# A nanobody against a Wohlfahrtiimonas STAS domain-containing protein

## The starting design

The starting design was a nanobody (VHH) set against a mostly helical surface of a STAS domain-containing protein from Wohlfahrtiimonas. All structures and binding outcomes here were predicted by computation, and none was measured.

Target sequence: MSDCLKATGQGVYQLIGEFNKFTIPEYDRVIRTAFKNEAPSLLSLNAVSRCDSAFVALLISYKHDYPSLALDAIPEQLSKLLMLYNVANWFTH

Starting nanobody: QLQLVESGGGLVQAGGSMRLSCAASRNIGSYIVGWHRQAPGKQRELVAKIMFRFTDYADSVKGRFTISRDNTKNTVYLQMNSLKVEDTAVYYCAATNIAAEEEYWGQGTQVTVSS

Backbone model:
Amino acid sequence: MSDCLKATGQGVYQLIGEFNKFTIPEYDRVIRTAFKNEAPSLLSLNAVSRCDSAFVALLISYKHDYPSLALDAIPEQLSKLLMLYNVANWFTH
Amino acid sequence: QLQLVESGGGLVQAGGSMRLSCAASRNIGSYIVGWHRQAPGKQRELVAKIMFRFTDYADSVKGRFTISRDNTKNTVYLQMNSLKVEDTAVYYCAATNIAAEEEYWGQGTQVTVSS
Repeated sequence: MSDCLKATGQGVYQLIGEFNKFTIPEYDRVIRTAFKNEAPSLLSLNAVSRCDSAFVALLISYKHDYPSLALDAIPEQLSKLLMLYNVANWFTH
Repeated sequence: QLQLVESGGGLVQAGGSMRLSCAASRNIGSYIVGWHRQAPGKQRELVAKIMFRFTDYADSVKGRFTISRDNTKNTVYLQMNSLKVEDTAVYYCAATNIAAEEEYWGQGTQVTVSS
């Protein structure tokens, strides 16, 4: 059972755990199921413990499907990856 | 293995327009696809990039160039308007799968802008 997501209501979600190319396929399925029930407006990333470039791709896909989605508590590791691929500006309003 | 083939380059007069195409051998919908250019004696520079609905442009081409894609043809385009002699370069298509940390390049197409 995946414990990668906590919904706090009104489109606010917390992502939890390690997001990499190995965990993302199952986590994405769980997360998108939740998003279909209640569209996300805010993702808190303060409980993301580790991530890689696959997480960047995942987040871009969510922003594409939910254009008003905002990210909160972006970990330093993720910030570095966003700068590496020069895509940070795609997550600003 | 992904193959990228650029086409559409050639000779054009300053002020003219030209459209470059980058045809991919398979689906690149989840890739960052970019056009880069390299003028003689200069370093290669990013001109424009696209992923999903998101685009970015180099300051030197904003308002003149437009990147777009046709998902049904696995093709990305660069529409170049109001061309300047300074736009003369070899234009390369590159596709990056950031999830897999893979990058692929085409062979390039020459664009020559005469005054």

Numbering is sequential along each chain and follows no antibody scheme.

The binder's CDR2 loop supplied most of the interface. Its Met51, Phe52 and Phe54 covered a patch formed by target Ile60, Ser61, Lys63, His64 and Trp90. Around them, binder Lys49 hydrogen-bonded to the backbone of target Asn86, binder Arg53 to target His64, and binder Asp56 to target Asn89 and Trp90.

In CDR3, Ile98 lay against target Val56, Ala57 and Tyr85, and binder Ala99 against target Ala54. Binder Glu101 and the Ile98 backbone hydrogen-bonded to target Ser53.

## F52Y

Under F52Y, predicted binding was better than with the starting design. Tyrosine adds a hydroxyl to the ring, which still rested on target Ile60, Ser61 and His64. Next door, binder Arg53 gained a hydrogen bond to the backbone of target Lys63 and contact with target Pro67, so the benefit may have come from how the loop settled. This variant became the current lead.

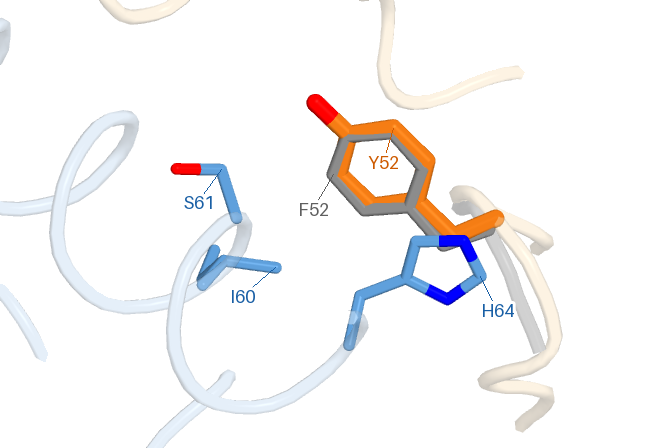
F52Y beside target Ile60, Ser61 and His64, with the old side chain gray, the new one orange and target residues blue. Each close-up shows one of several predicted models, with close polar atoms joined by dashes; the text goes by what most predictions agree on, which may be fewer bonds.

## F54I

Consider F54I, which was predicted to worsen binding greatly. Binder Phe54 had spanned target Ile60, Lys63, His64 and Trp90, whereas the isoleucine variant could not be placed reliably. A shorter, branched side chain probably could not fill the space of the flat ring.

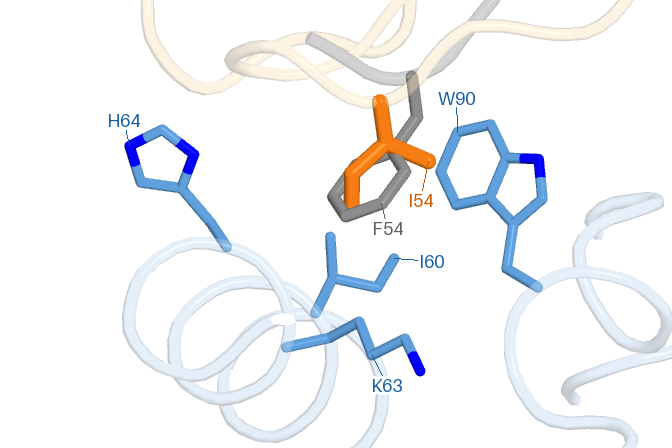
F54I with target Ile60, Lys63, His64 and Trp90.

## Y52M

The next mutation was Y52M, and the result was a far looser predicted binder than the current lead. Methionine still touched target Ile60, Ser61 and His64. However, binder Arg53 lost its bond to the target Lys63 backbone, and binder Asp56 no longer packed against target Trp90. These indirect changes do not fully explain so large a drop.

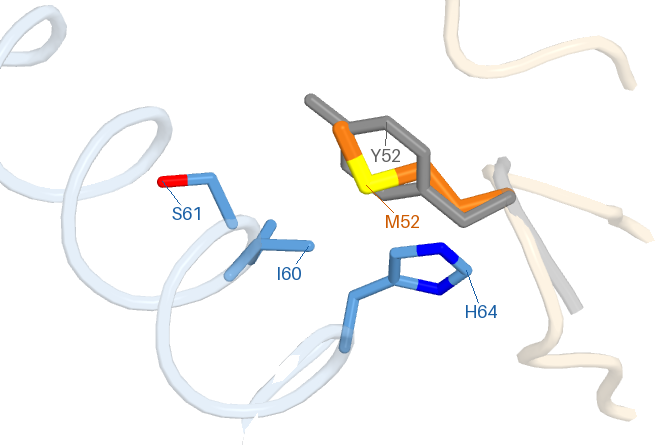
Y52M with target Ile60, Ser61 and His64.

## F54L/D56N

F54L/D56N was a large loss for predicted binding. Binder Leu54 retained target Lys63 and Trp90 but no longer reached Ile60 or His64. Binder Asn56 kept the hydrogen bond to target Asn89 and lost the one to Trp90, which bonded to the binder's Thr55 backbone instead. Reduced hydrophobic coverage, the lost charge or both could have been responsible.

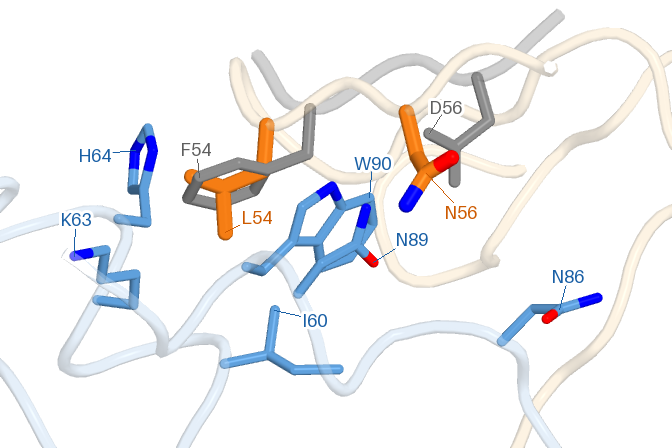
F54L/D56N with target Ile60, Lys63, His64, Asn86, Asn89 and Trp90.

## Y52S/F54W

Under Y52S/F54W, modelled binding was far worse, and no dependable bound arrangement emerged. Both original rings had touched target Ile60 and His64. Shrinking one while enlarging the other plausibly spoiled the fit of CDR2 against that helix.

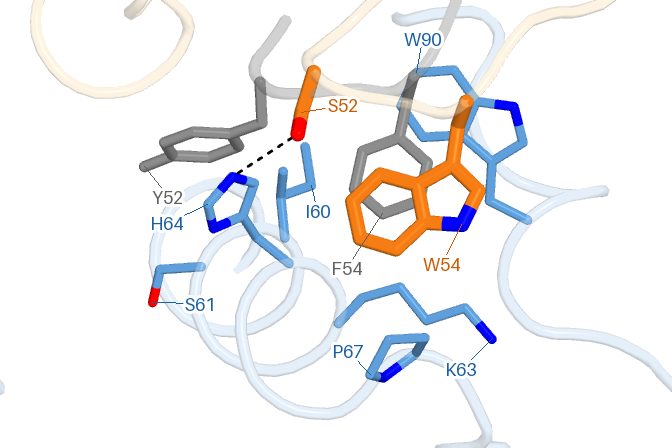
Y52S/F54W with target Ile60, Ser61, Lys63, His64, Pro67 and Trp90.

## I32L/E101D

Consider I32L/E101D, which improved predicted binding. In CDR1, Ile32 had only grazed target Val87, while leucine, which branches farther from the backbone, settled against target Trp90. In CDR3, the shorter Asp101 hydrogen-bonded to target Tyr85 in place of Ser53.

Binder Thr96 also gained contact with target Tyr85, and binder Ile98 with target Ser53, although binder Arg53 let go of target Lys63 and Pro67. Closer engagement of the target's aromatic residues may explain the gain, but neither mutation was tested alone. Both were carried into the current lead.

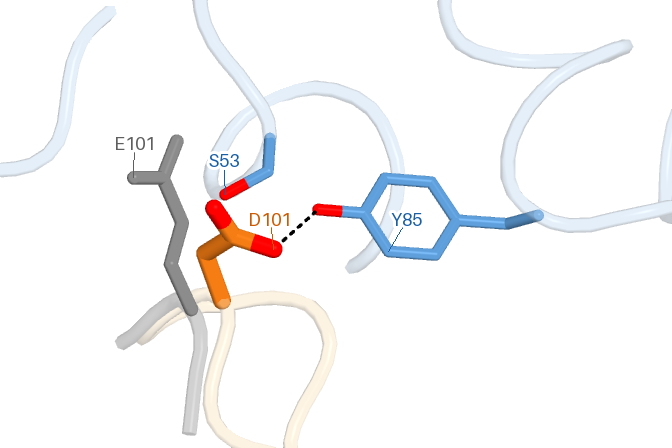
E101D with target Ser53 and Tyr85.

## F54Y

With F54Y under evaluation, the nanobody was expected to bind more loosely than the current lead. Tyrosine formed a hydrogen bond to the target Lys63 backbone and stayed against Lys63 and Trp90, but lost target Ile60 and His64. Accommodating the hydroxyl may have drawn the ring away from more valuable packing.

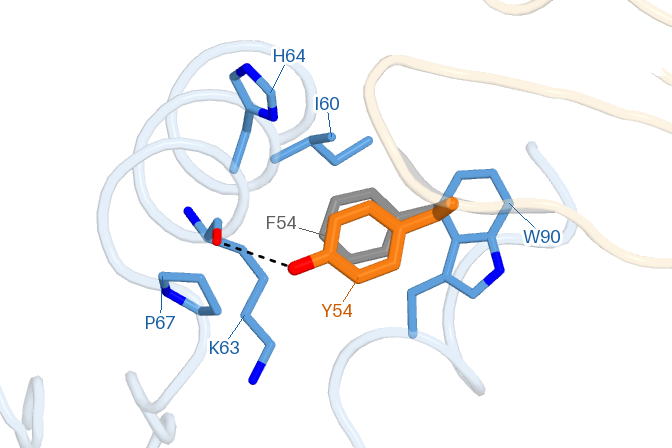
F54Y with target Ile60, Lys63, His64, Pro67 and Trp90.

## I98S

I98S was a heavy loss for computed binding. Binder Ile98 had nestled among target Ser53, Val56, Ala57 and Tyr85, and with serine the model found no convincing placement. A small polar side chain presumably left this largely nonpolar patch unfilled.

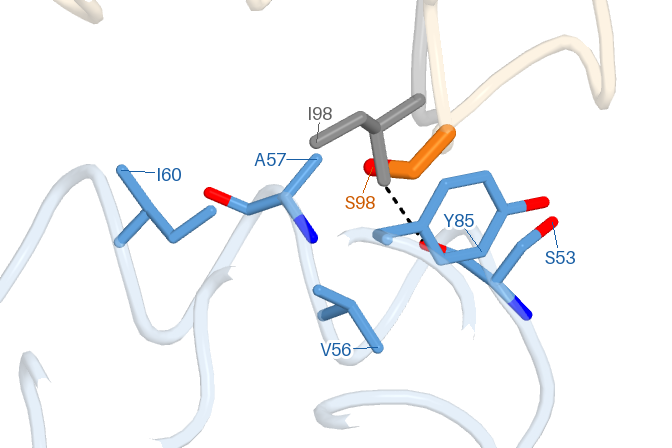
I98S with target Ser53, Val56, Ala57, Ile60 and Tyr85.

## L32E/R53Q

Under L32E/R53Q, predicted binding was much worse. Binder Glu32 only skimmed target Tyr85, Asn86, Val87 and Trp90, giving up leucine's packing on the tryptophan. Binder Gln53 kept its side-chain interactions with target His64 but lost the bond to its backbone, and binder Phe54 slipped off target Ile60. A carboxylate beside a nonpolar surface is often costly, though either mutation could have contributed.

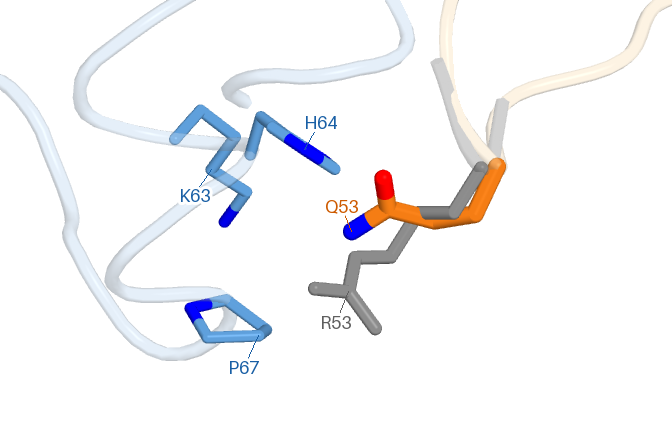
R53Q with target Lys63, His64 and Pro67.

## F54W

Consider F54W, which sharply weakened modelled binding. Tryptophan retained target Lys63 and Trp90 and reached Pro67, but left target Ile60 and His64. The larger ring seemed unable to sit where phenylalanine had, so extra hydrophobic area did not help.

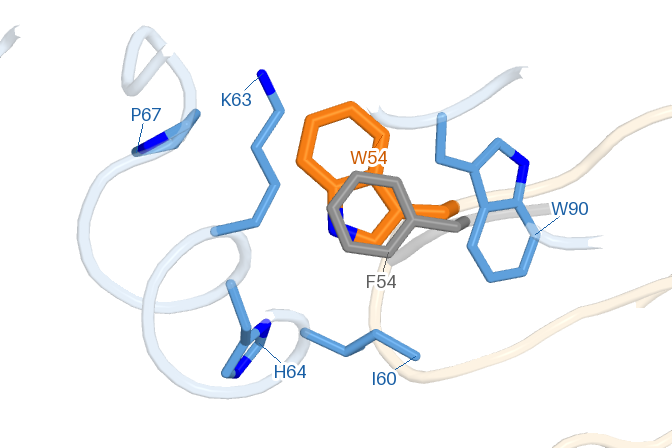
F54W with target Ile60, Lys63, His64, Pro67 and Trp90.

## K49Y/I98N

Next came K49Y/I98N, a far looser predicted binder than the current lead. Binder Lys49 had engaged target Asn86 and Trp90, and binder Ile98 had covered the patch around target Val56. The variant's position was too uncertain to assign new contacts. Polar asparagine probably suited that patch poorly, but the bulky tyrosine may also have mattered.

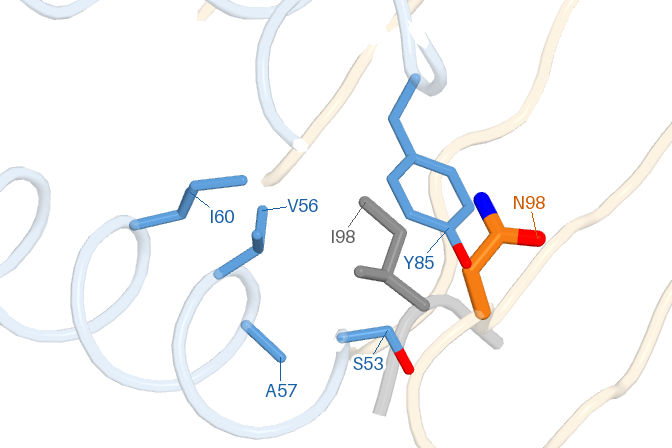
I98N, with the variant superimposed on the earlier design's pose, beside target Ser53, Val56, Ala57, Ile60 and Tyr85.

## Y52L/R53K

Y52L/R53K was a loss for predicted binding. Binder Leu52 kept target Ile60 and His64 but not Ser61. Binder Lys53 still lay against target His64 and bonded to its backbone, but lost the bond to its side chain, perhaps because lysine lacks arginine's broad array of donors. Binder Lys49 also stopped packing against target Asn86. This pair alone could not show which mutation carried the cost.

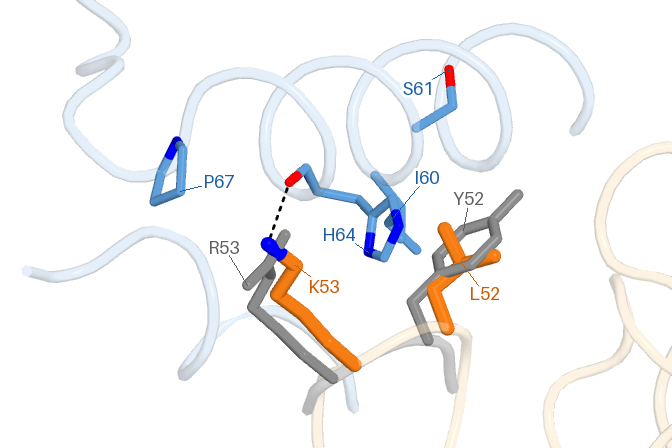
Y52L/R53K with target Ile60, Ser61, His64 and Pro67.

## Y52G/R53T

Under Y52G/R53T, computed binding was far worse. Both new residues merely brushed target His64, and binder Phe54 lost target Ile60. Contacts appeared elsewhere, including hydrogen bonds from binder Lys49 to target Asn89 and from the binder's Met51 backbone to target His64. These apparently could not replace the packing and bonding of the larger side chains.

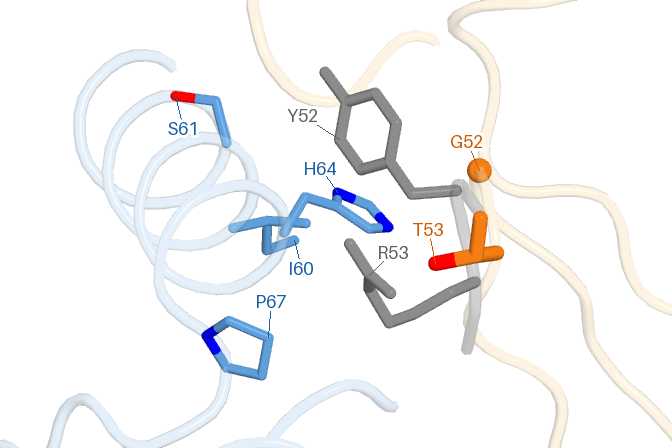
Y52G/R53T with target Ile60, Ser61, His64 and Pro67.

## Y31D

Consider Y31D, which left predicted binding about the same. Neither residue at this CDR1 position made lasting contact with the target, which probably explains why so drastic a chemical change was tolerated. The current lead kept Tyr31.

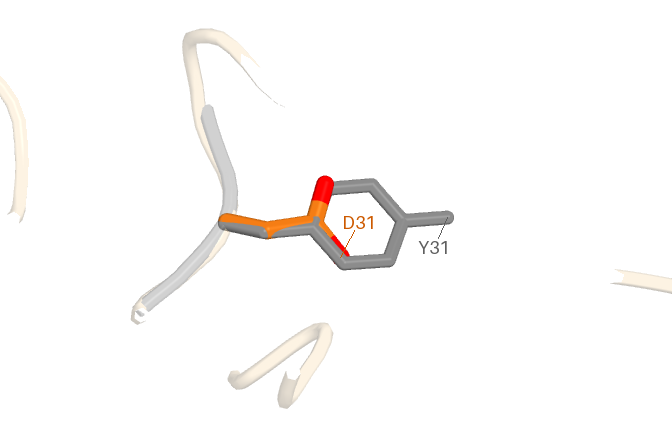
Y31D, with no target residue near enough to draw.

## L32V/F54M

The next variant was L32V/F54M, predicted to bind much more loosely than the current lead. The shorter binder Val32 no longer reached target Trp90. Binder Met54 retained target Ile60, Lys63 and Trp90 but lost His64. New hydrogen bonds, from binder Lys49 to target Asn89 and from the binder's Thr55 backbone to target Trp90, seemingly failed to offset the thinner packing.

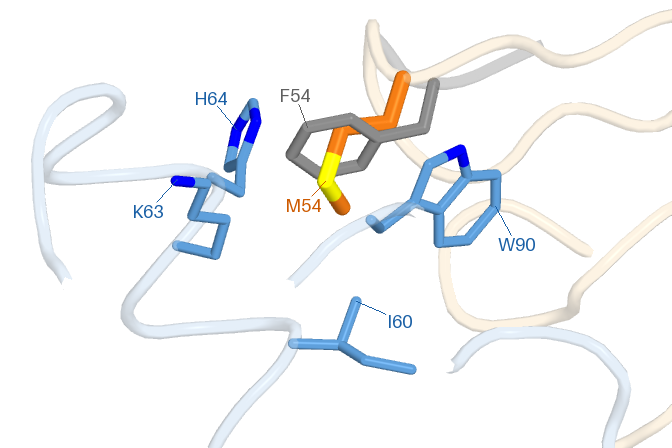
F54M with target Ile60, Lys63, His64 and Trp90.

## S30K/T55I

S30K/T55I was a gain for predicted binding. Position 30 in CDR1 had no persistent target contact before or after. In CDR2, Thr55 had grazed target Trp90, and isoleucine made no stable contact. The contacts therefore do not explain the result, although an effect on loop shape or charge is possible. Both mutations joined the current lead.

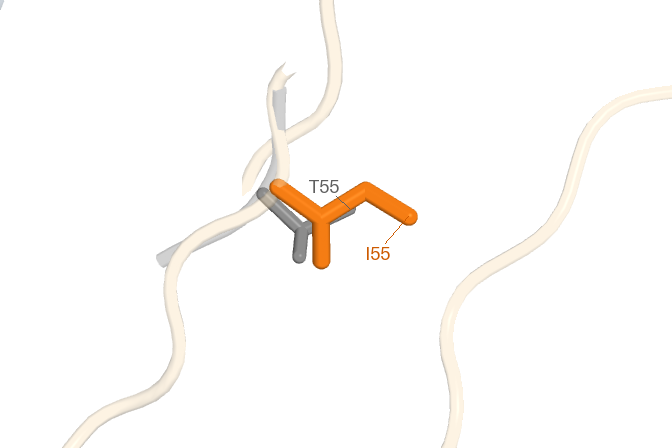
T55I, with no target residue close enough to show.

## A99H

Under A99H, modelled binding was essentially unaffected. This CDR3 residue kept its backbone hydrogen bond to target Ser53, an interaction that needs no particular side chain. Histidine added contact with target Ala54, apparently of little value, and was not carried forward.

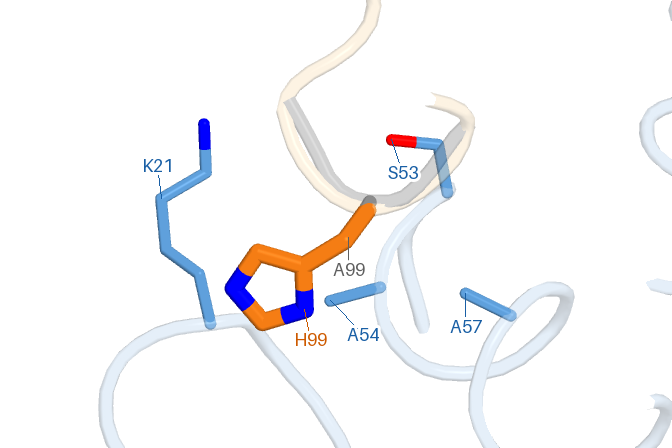
A99H with target Lys21, Ser53, Ala54 and Ala57.

## A100T

Consider A100T, which made little difference to predicted binding. Alanine and threonine alike made only glancing contact with target Ser53, suggesting that this CDR3 position lay at the edge of the interface. The current lead kept Ala100.

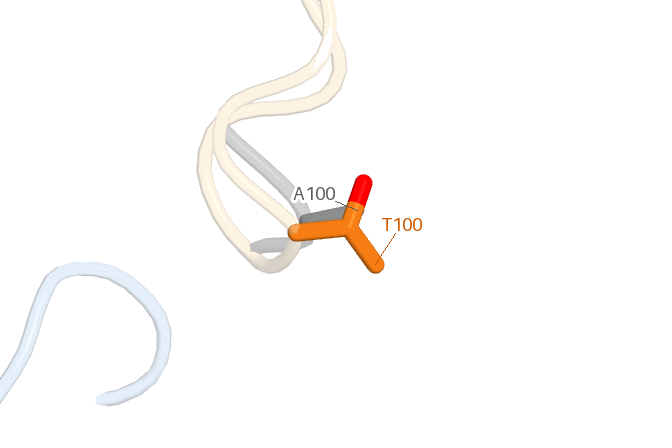
A100T, with no target residue within drawing range.

## Y52L

Evaluated alone, Y52L gave about as tight a predicted binder as the current lead. Leucine held target Ile60 and His64 and lost Ser61, while the binder's Arg53 backbone gained a hydrogen bond to target His64. A ring thus appeared dispensable here. This points toward R53K as the cost in Y52L/R53K, although the lead had changed in between. Tyr52 was retained.

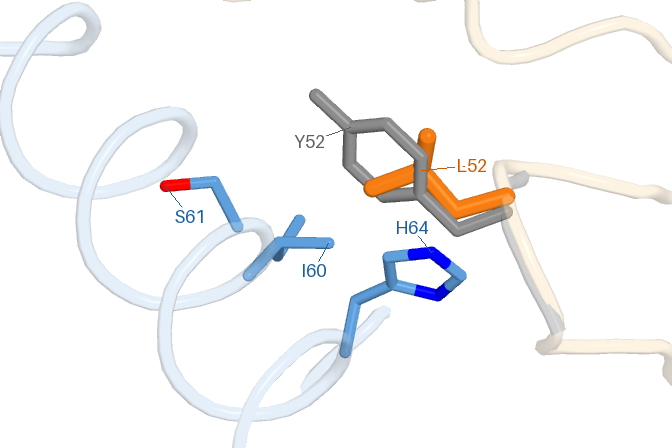
Y52L with target Ile60, Ser61 and His64.

## The final design

The best design overall carried S30K/I32L/F52Y/T55I/E101D. Its predicted binding was far better than that of the start, and its interface was modelled with confidence.

Final nanobody: QLQLVESGGGLVQAGGSMRLSCAASRNIGKYLVGWHRQAPGKQRELVAKIMYRFIDYADSVKGRFTISRDNTKNTVYLQMNSLKVEDTAVYYCAATNIAADEEYWGQGTQVTVSS

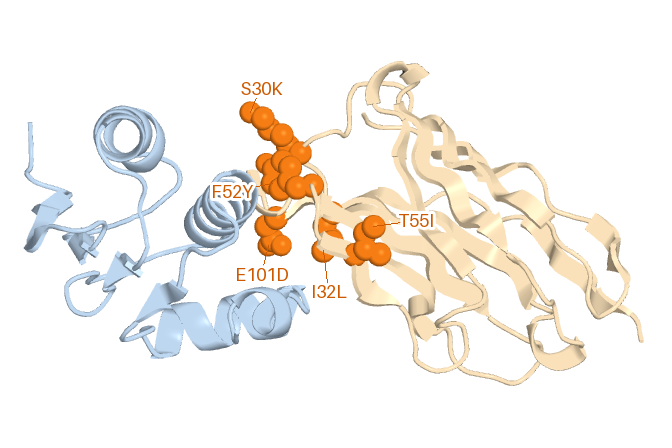
The whole final complex, with the target pale blue, the binder pale orange and side chains that differ from the start as orange spheres.

## What this target wants from a binder

The predictions favored closely fitted hydrophobic side chains at binder positions 54 and 98. Phe54 bridged target Ile60, Lys63, His64 and Trp90, and every variant replacing it fared worse, even with another aromatic residue. Ile98 covered the patch around target Val56, Ala57 and Tyr85. At binder position 52, tyrosine outranked phenylalanine and leucine served about as well as tyrosine, whereas methionine did poorly.

Around this core, the predictions favored binder Leu32 against target Trp90 together with binder Asp101 bonded to target Tyr85. They also favored keeping binder Lys49, Arg53 and Asp56 as hydrogen-bonding partners, though these were changed only in pairs. Binder Met51 contributed packing but was never varied. Binder Lys30 and Ile55 helped jointly for unclear reasons, and positions 31, 99 and 100 tolerated the mutations tried.

The changes to avoid, on these predictions, were resizing binder Phe54, making position 98 polar, stripping positions 52 and 53 down together, and trading core packing for additional hydrogen bonds.